Reading a nanobody interface on the phosphocarrier protein HPr

A surface built largely from helices poses an awkward chemical problem. Its backbone hydrogen bonds are mostly satisfied already, so a binder must recognize side chains, and at this site greasy, polar and charged ones lay close together. The target was HPr from Bacillota, a phosphocarrier protein of bacterial sugar uptake, and the binder was a nanobody of 117 residues. All structures and effects on binding described here were computed, so they are plausible estimates and not measurements.

Target sequence: MVSQKVRVKNPSGLHLRPAGVLCSTALQFKCRVRFTFREATVNAKSVLSVLGACVKEGDEITFECEGEDEDQALATMVKAVEEGLGEEQKN

Starting nanobody: QLQLVESGGGLVQAGGSMRLSCAASGFTIVGYAGWHRQAPGKQRELVAKIILSTTYYDDSVKGRFTISRDNTKNTVYLQMNSLKVEDTAVYYCAAHGVVGGTVRPYWGQGTQVTVSS

This is the structural model for those sequences.
Amino acid sequence: MVSQKVRVKNPSGLHLRPAGVLCSTALQFKCRVRFTFREATVNAKSVLSVLGACVKEGDEITFECEGEDEDQALATMVKAVEEGLGEEQKN
Amino acid sequence: QLQLVESGGGLVQAGGSMRLSCAASGFTIVGYAGWHRQAPGKQRELVAKIILSTTYYDDSVKGRFTISRDNTKNTVYLQMNSLKVEDTAVYYCAAHGVVGGTVRPYWGQGTQVTVSS
């Protein structure tokens, strides 16, 4: 298992569209893709689970990837969040 | 009505260029989008896919084809350069959207690309 923390910068957090992008990205990998937030473990391959976590702008989440392609999955998920999950970000 | 609509196909001479477009209607493309093709008598094969800024290309099209997307237009593109007769096929767009609390794949109806010698 590999893990990495990343900060969500989306102005409205992980609302429907960025949650959908996150989920769509996770579905490309064979490994288990989850993140932890406020002591909850969230299945990144379920858009409803991601929405239910209520991650907001500025919150940090910790991805956990476990399986055959875990290293590539972790790198891709972190990059996807840093890039804004399909939304334009102000830096 | 939820759909993907391809456009830009047609007849082109070998060595030429063509740009395909795929616009989503009724949903927003989330994450994954890609282009597949099916030549006569062959199985549908992945040509290119894009997830945010990460791209993949089949070896047969690397260096000649470029996938891109414009999220403001909810549209995916395939720029095809240095076309060969072997690129003749029906090209299909595929993309993910969120419906009913799940991420689902959608497919377009296809657009014919014919490369003549």

Residues were numbered sequentially along each chain, not by an antibody scheme. The nanobody used all three binding loops: CDR1 lay along the target from Arg17 to Gln28, CDR2 reached across to the helix bearing Lys79 and Glu83, and CDR3 met residues from Leu16 to Leu27. Each mutant was compared with the parent, meaning the best design up to that point.

1. Gly101Tyr changed a CDR3 glycine that only grazed the target's Val47 and Leu48. The predicted affinity exceeded that of the parent, and the change was carried forward. The tyrosine packed against the target's Leu16, Leu48 and Leu51, while the binder's Ser53 lost a hydrogen bond to target Lys79. Covering these leucines with an aromatic ring probably buried nonpolar surface that glycine had left open.

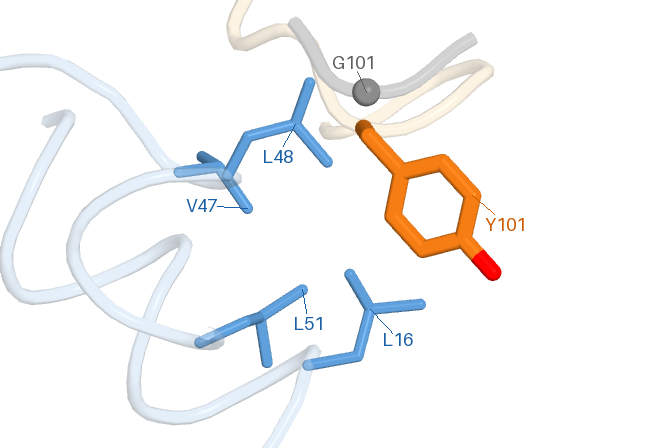
Gly101Tyr, with the old residue in gray, the new one in orange, and the target's Leu16, Val47, Leu48 and Leu51 in blue. Throughout, dashed lines are the polar contacts of just the one model drawn; some don't hold up in repeat predictions, and the text doesn't count them.

2. Gly31Ile/Tyr101Val altered a CDR1 glycine that lightly touched the target's Val21 and Ser24, along with the tyrosine on the target's leucine patch. Judged against the parent, this mutant's predicted hold was far looser. No reliable bound arrangement emerged, so there were no new contacts to interpret, and the loss could not be divided between the two changes.

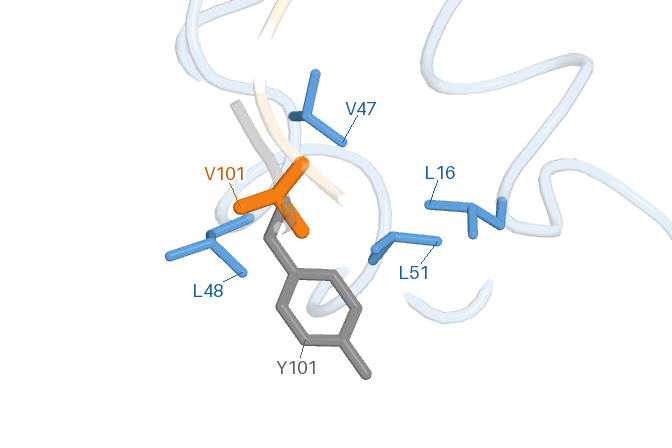
Tyr101Val beside the target's Leu16, Val47, Leu48 and Leu51.

3. Gly31Leu changed only the glycine near the target's Val21 and Ser24. With this leucine built in, the nanobody was expected to be a much looser partner, and it could not be placed on HPr with confidence. A plausible reason was that position 31 lay too close to the helix to house a bulky side chain.

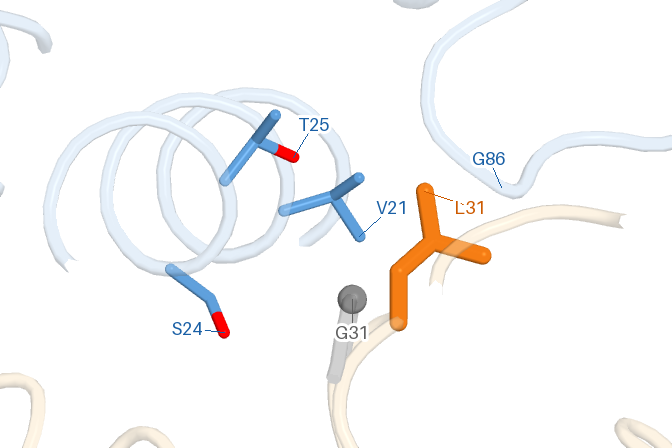
Gly31Leu with the target's Val21, Ser24, Thr25 and Gly86.

4. Leu52Val shortened a CDR2 side chain that rested on the target's Val21, Ala80 and Leu85. The computed effect on binding was favorable, and this mutant became the parent. Valine kept only the contact with Ala80, so the contacts alone did not explain the gain. The smaller residue may have fitted between the target's helices with less strain.

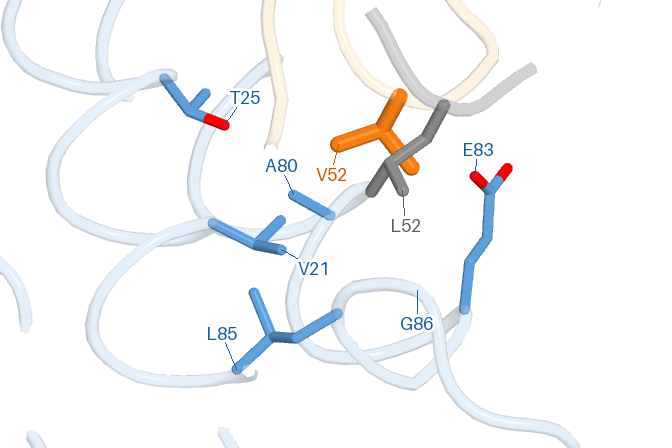
Leu52Val among the target's Val21, Thr25, Ala80, Glu83, Leu85 and Gly86.

5. Tyr101Arg replaced the CDR3 ring that covered the target's Leu16, Leu48 and Leu51. It was predicted to be a large setback, and tyrosine stayed. Of those leucines, arginine reached only Leu51, although the binder's His96 gained contact with target Leu27. A flexible chain with a charged tip was presumably a poor substitute for a broad ring on a greasy patch.

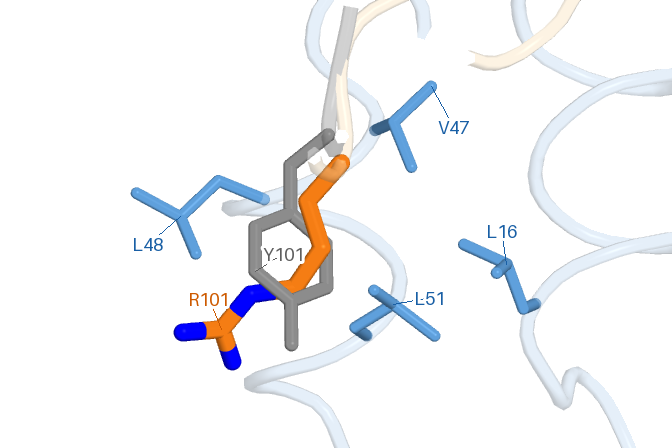
Tyr101Arg facing the target's Leu16, Val47, Leu48 and Leu51.

6. His96Ala changed a CDR3 histidine that both packed against the target's Ser24 and hydrogen-bonded to it. The modelled affinity trailed far behind the parent's, and no trustworthy complex was obtained. A methyl group can neither form that bond nor fill the space of an imidazole ring, and either deficit could have mattered.

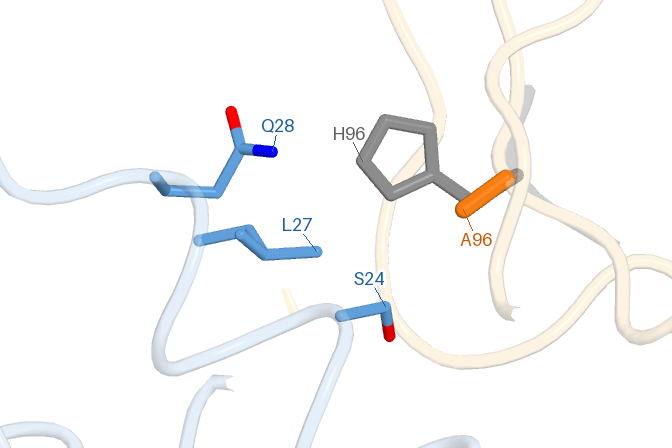
His96Ala near the target's Ser24, Leu27 and Gln28.

7. Tyr32Leu exchanged a CDR1 residue that lay against the target's Gln28 and made a backbone hydrogen bond to its Ser24. Compared with the parent, the mutant had a much weaker predicted grip. Leucine preserved both interactions, which left the result unexplained by contacts. The flat ring may have covered the glutamine better or helped to shape the binder's loops.

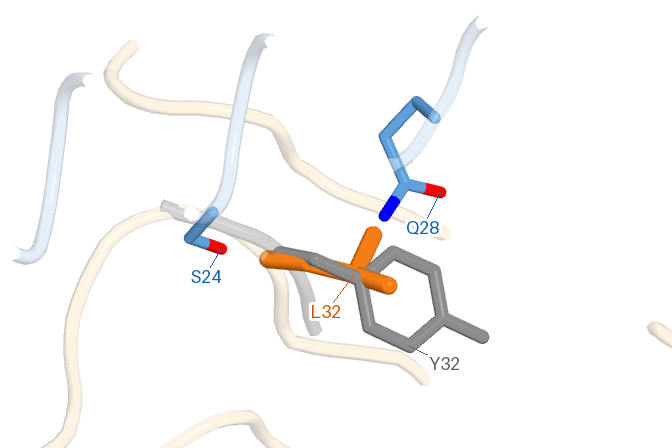
Tyr32Leu alongside the target's Ser24 and Gln28.

8. Val30Asp put an acid in place of a CDR1 valine that sat on the target's Gly20 and Val21 and bonded through its backbone to target Ser24. Carrying this change, the nanobody was predicted to be a far weaker partner. Aspartate formed a salt bridge with target Arg17 and kept the Val21 contact and the backbone bond, but it lost Gly20. The ion pair probably could not repay the cost of stripping water from a carboxylate beside nonpolar surface.

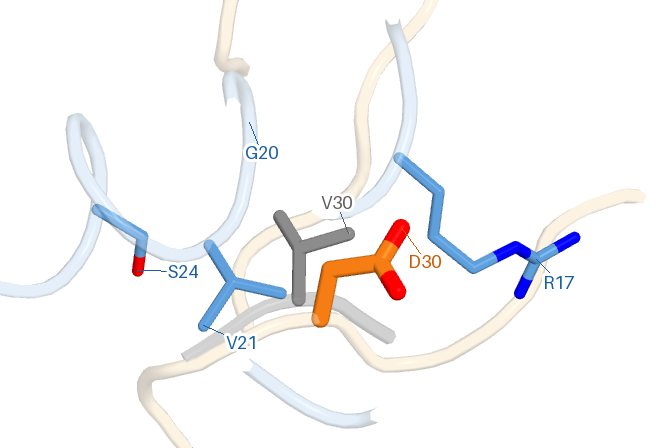
Val30Asp with the target's Arg17, Gly20, Val21 and Ser24.

9. Thr28Asn swapped one small polar residue for another where CDR1 leaned on the target's Arg17. The computed effect on binding was about neutral, and the parent kept its threonine. Asparagine leaned on the same arginine, which suggested that this contact did not depend on threonine's particular shape.

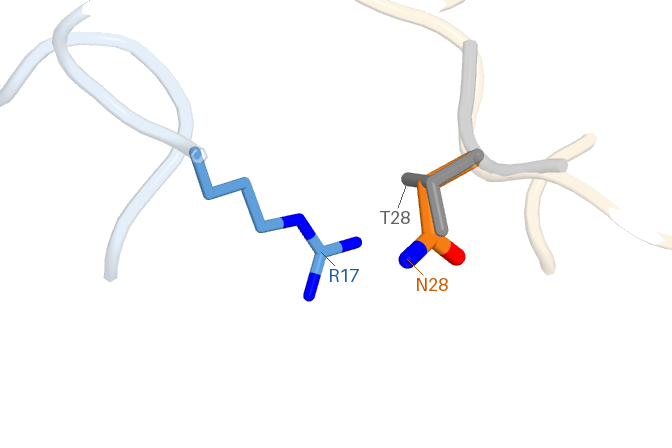
Thr28Asn next to the target's Arg17.

10. Val30Leu/Ile51Leu changed two loops at once. In CDR1, the valine had touched the target's Gly20 and Val21, with a backbone bond to Ser24; in CDR2, the isoleucine had touched the target's Thr25 and Gln28. The pair was predicted to be an improvement, and both changes were carried forward. The binder's Leu30 packed against target Gly20, Val21 and Ser24, and the backbone bond to that serine passed to binder Gly31. The binder's Leu51 met target Gln28, Phe29 and Thr76, while its Val98 lost touch with target Leu16 and Gly20. Better nonpolar fit seemed a reasonable explanation, but this comparison alone could credit neither leucine.

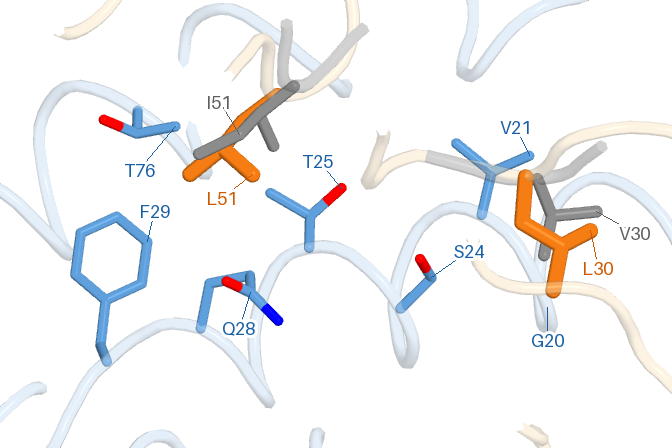
Val30Leu/Ile51Leu with the target's Gly20, Val21, Ser24, Thr25, Gln28, Phe29 and Thr76.

11. Leu51Ile restored isoleucine in CDR2, where leucine had contacted the target's Gln28, Phe29 and Thr76. The predicted affinity fell short of the parent's, so leucine remained. Isoleucine returned to target Thr25 and Gln28. Because the two residues are isomers, the difference probably lay in shape, with leucine branching farther from the backbone and reaching the phenylalanine.

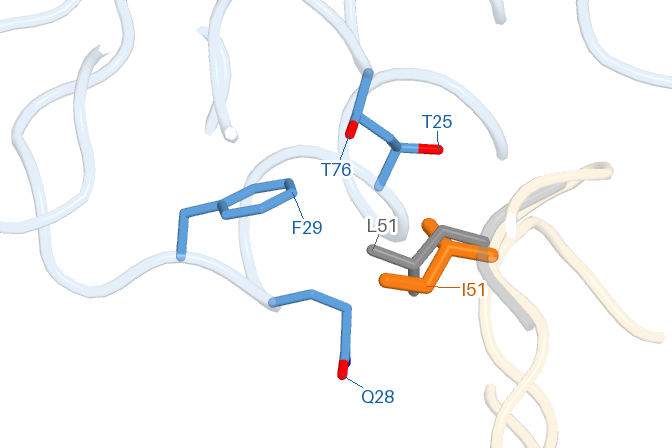
Leu51Ile beside the target's Thr25, Gln28, Phe29 and Thr76.

12. Gly31His added a ring to the CDR1 glycine whose backbone now bonded to the target's Ser24. Relative to the parent, the modelled hold was far looser. Histidine packed against target Val21, and the backbone bonds from binder positions 31 and 32 to Ser24 both disappeared. CDR2 gained contacts with target Thr25 and Lys79, but these apparently could not compensate for unseating CDR1.

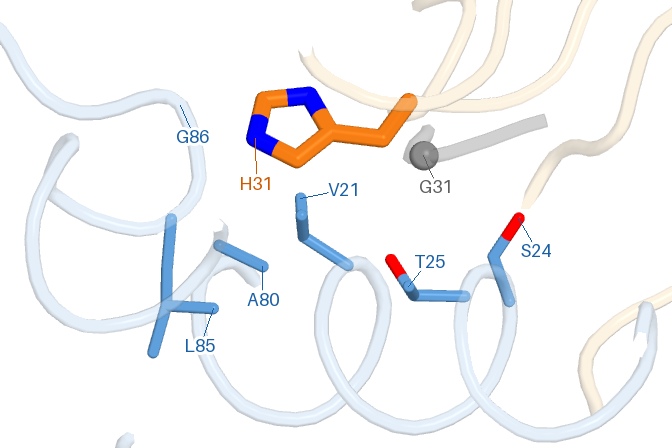
Gly31His among the target's Val21, Ser24, Thr25, Ala80, Leu85 and Gly86.

13. Leu51Ser placed a small polar residue where the CDR2 leucine had met the target's Gln28, Phe29 and Thr76. With serine installed, the nanobody was expected to bind much less tightly. Serine merely brushed Gln28, and although binder Ser53 gained contact with target Lys79, CDR1 suffered: Thr28 left target Arg17, and Leu30 and Gly31 lost their interactions with target Ser24. The leucine's bulk therefore seemed to help seat the neighboring loop as well as its own.

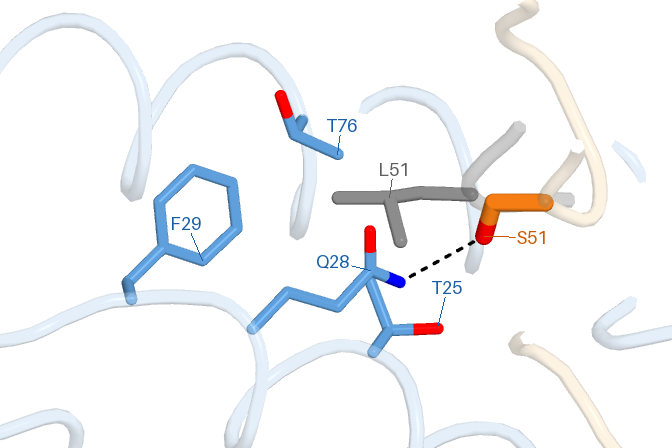
Leu51Ser facing the target's Thr25, Gln28, Phe29 and Thr76.

14. Thr28Tyr/Thr54Asn replaced a CDR1 threonine on the target's Arg17 and a CDR2 threonine on the target's Thr76. The computed effect was strongly unfavorable, and neither change was kept. Tyrosine still lay against Arg17, whereas asparagine left Thr76 to pack against target Lys79 and hydrogen-bond to it. The contacts offered no clear cause, and either change could have been responsible.

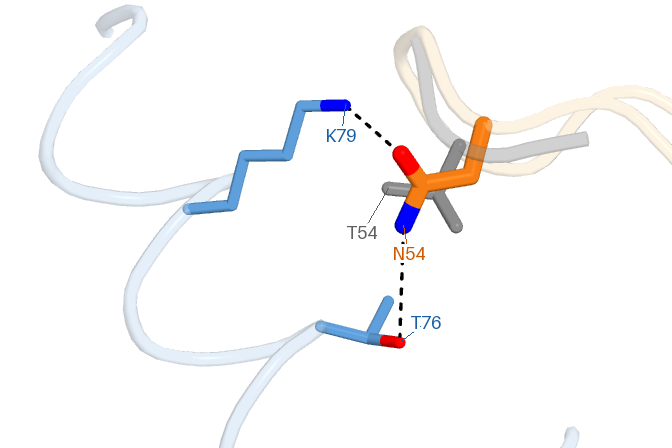
Thr54Asn near the target's Thr76 and Lys79.

15. Lys49Ile changed a CDR2 lysine that made only glancing contact with the target's Gln28. The prediction was a major setback, with no dependable placement of the binder. So slight a contact did not account for the loss. Lysine may have contributed through its charge or by supporting the binder's own structure.

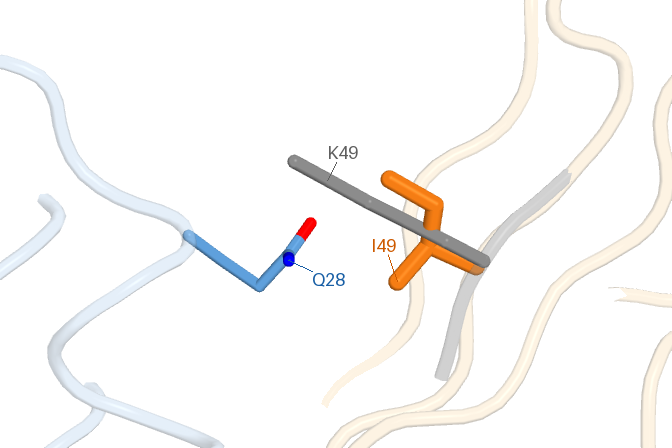
Lys49Ile, with the mutant laid onto the parent's pose, beside the target's Gln28.

16. Gly31Asp introduced a carboxylate at the CDR1 glycine that bonded through its backbone to the target's Ser24. The expected affinity lay far below the parent's. Aspartate packed against target Val21, Ser24 and Thr25 and hydrogen-bonded to the last two, including the backbone of Thr25, while binder Ser53 regained its bond to target Lys79. However, binder Tyr32 lost its backbone bond to Ser24. The side chain probably disturbed the loop's close approach, and burying a charge may have added to the cost.

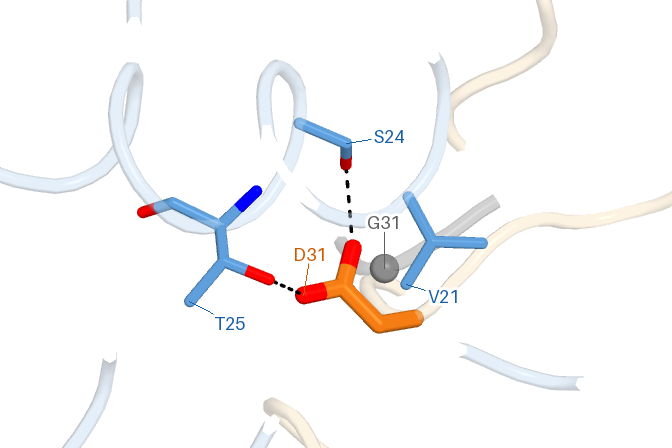
Gly31Asp with the target's Val21, Ser24 and Thr25.

17. Gly31Ser put a small, uncharged side chain on the same glycine, again at its backbone bond to the target's Ser24. Set against the parent, this mutant's predicted hold was much weaker. Serine hydrogen-bonded to target Ser24 and Thr25 and to the backbone of Val21 and Thr25, and it also packed against Thr25. The binder's Ser53 and Thr54 gained bonds to target Lys79, yet its Tyr32 again lost the backbone bond to Ser24. Since even serine was costly, the position seemed to need glycine's minimal size or its backbone freedom.

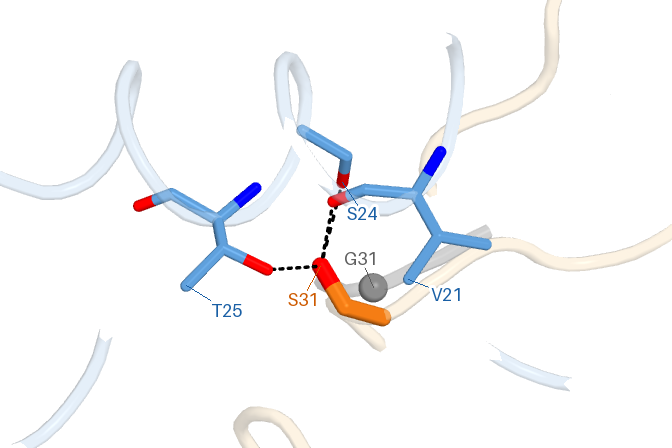
Gly31Ser alongside the target's Val21, Ser24 and Thr25.

18. Leu30Val restored valine in CDR1, where leucine had covered the target's Gly20, Val21 and Ser24. With valine back, the nanobody was predicted to be a looser partner, so leucine stayed. Valine touched Gly20 and Val21 and took back the backbone bond to Ser24 from binder Gly31, while binder Val98 regained target Leu16 and Gly20. Leucine thus appeared to contribute in its own right, perhaps through its longer reach along the helix and the backbone arrangement that accompanied it.

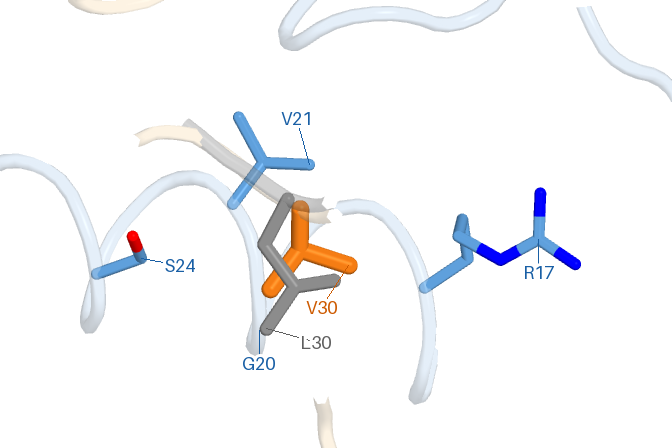
Leu30Val beside the target's Arg17, Gly20, Val21 and Ser24.

The best design overall was mutant 10, which differed from the start by Val30Leu/Ile51Leu/Leu52Val/Gly101Tyr. Its predicted binding was far better than that of the starting nanobody, and its interface was modelled with confidence.

Final nanobody: QLQLVESGGGLVQAGGSMRLSCAASGFTILGYAGWHRQAPGKQRELVAKILVSTTYYDDSVKGRFTISRDNTKNTVYLQMNSLKVEDTAVYYCAAHGVVGYTVRPYWGQGTQVTVSS

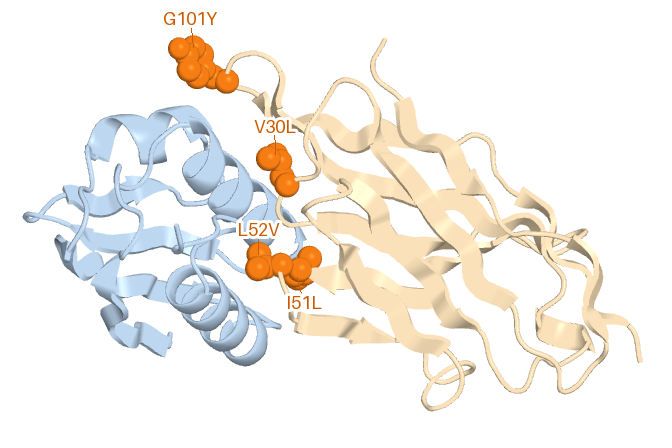
The whole final complex, with HPr in pale blue, the nanobody in pale orange, and the side chains that differ from the start as orange spheres.

Taken together, the predictions favored a binder that fitted closely around the target's Ser24 and packed nonpolar side chains on either side. At the center, they favored glycine at binder position 31 and tyrosine at 32, both bonded to that serine through the backbone, together with a hydrogen-bonding histidine at 96. Around it, they preferred an aromatic ring at 101 for the target's leucine patch, leucine at 30 over target Gly20 and Val21, leucine at 51 reaching target Phe29, and the smaller valine at 52 against target Ala80. The binder's Lys49 was better retained despite its slight contact, while position 28 accepted either threonine or asparagine. Binder Val103 on target Cys23, Ser24 and Leu27, and binder Ser53 on target Glu83, also belonged to the interface but were never varied.

The predictions disfavored every side chain tried at binder position 31, the charged residues tried at 30 and 101, and a small polar residue at 51. They also argued against pursuing extra hydrogen bonds or a salt bridge at the expense of nonpolar packing or of CDR1's close seat on the target helix.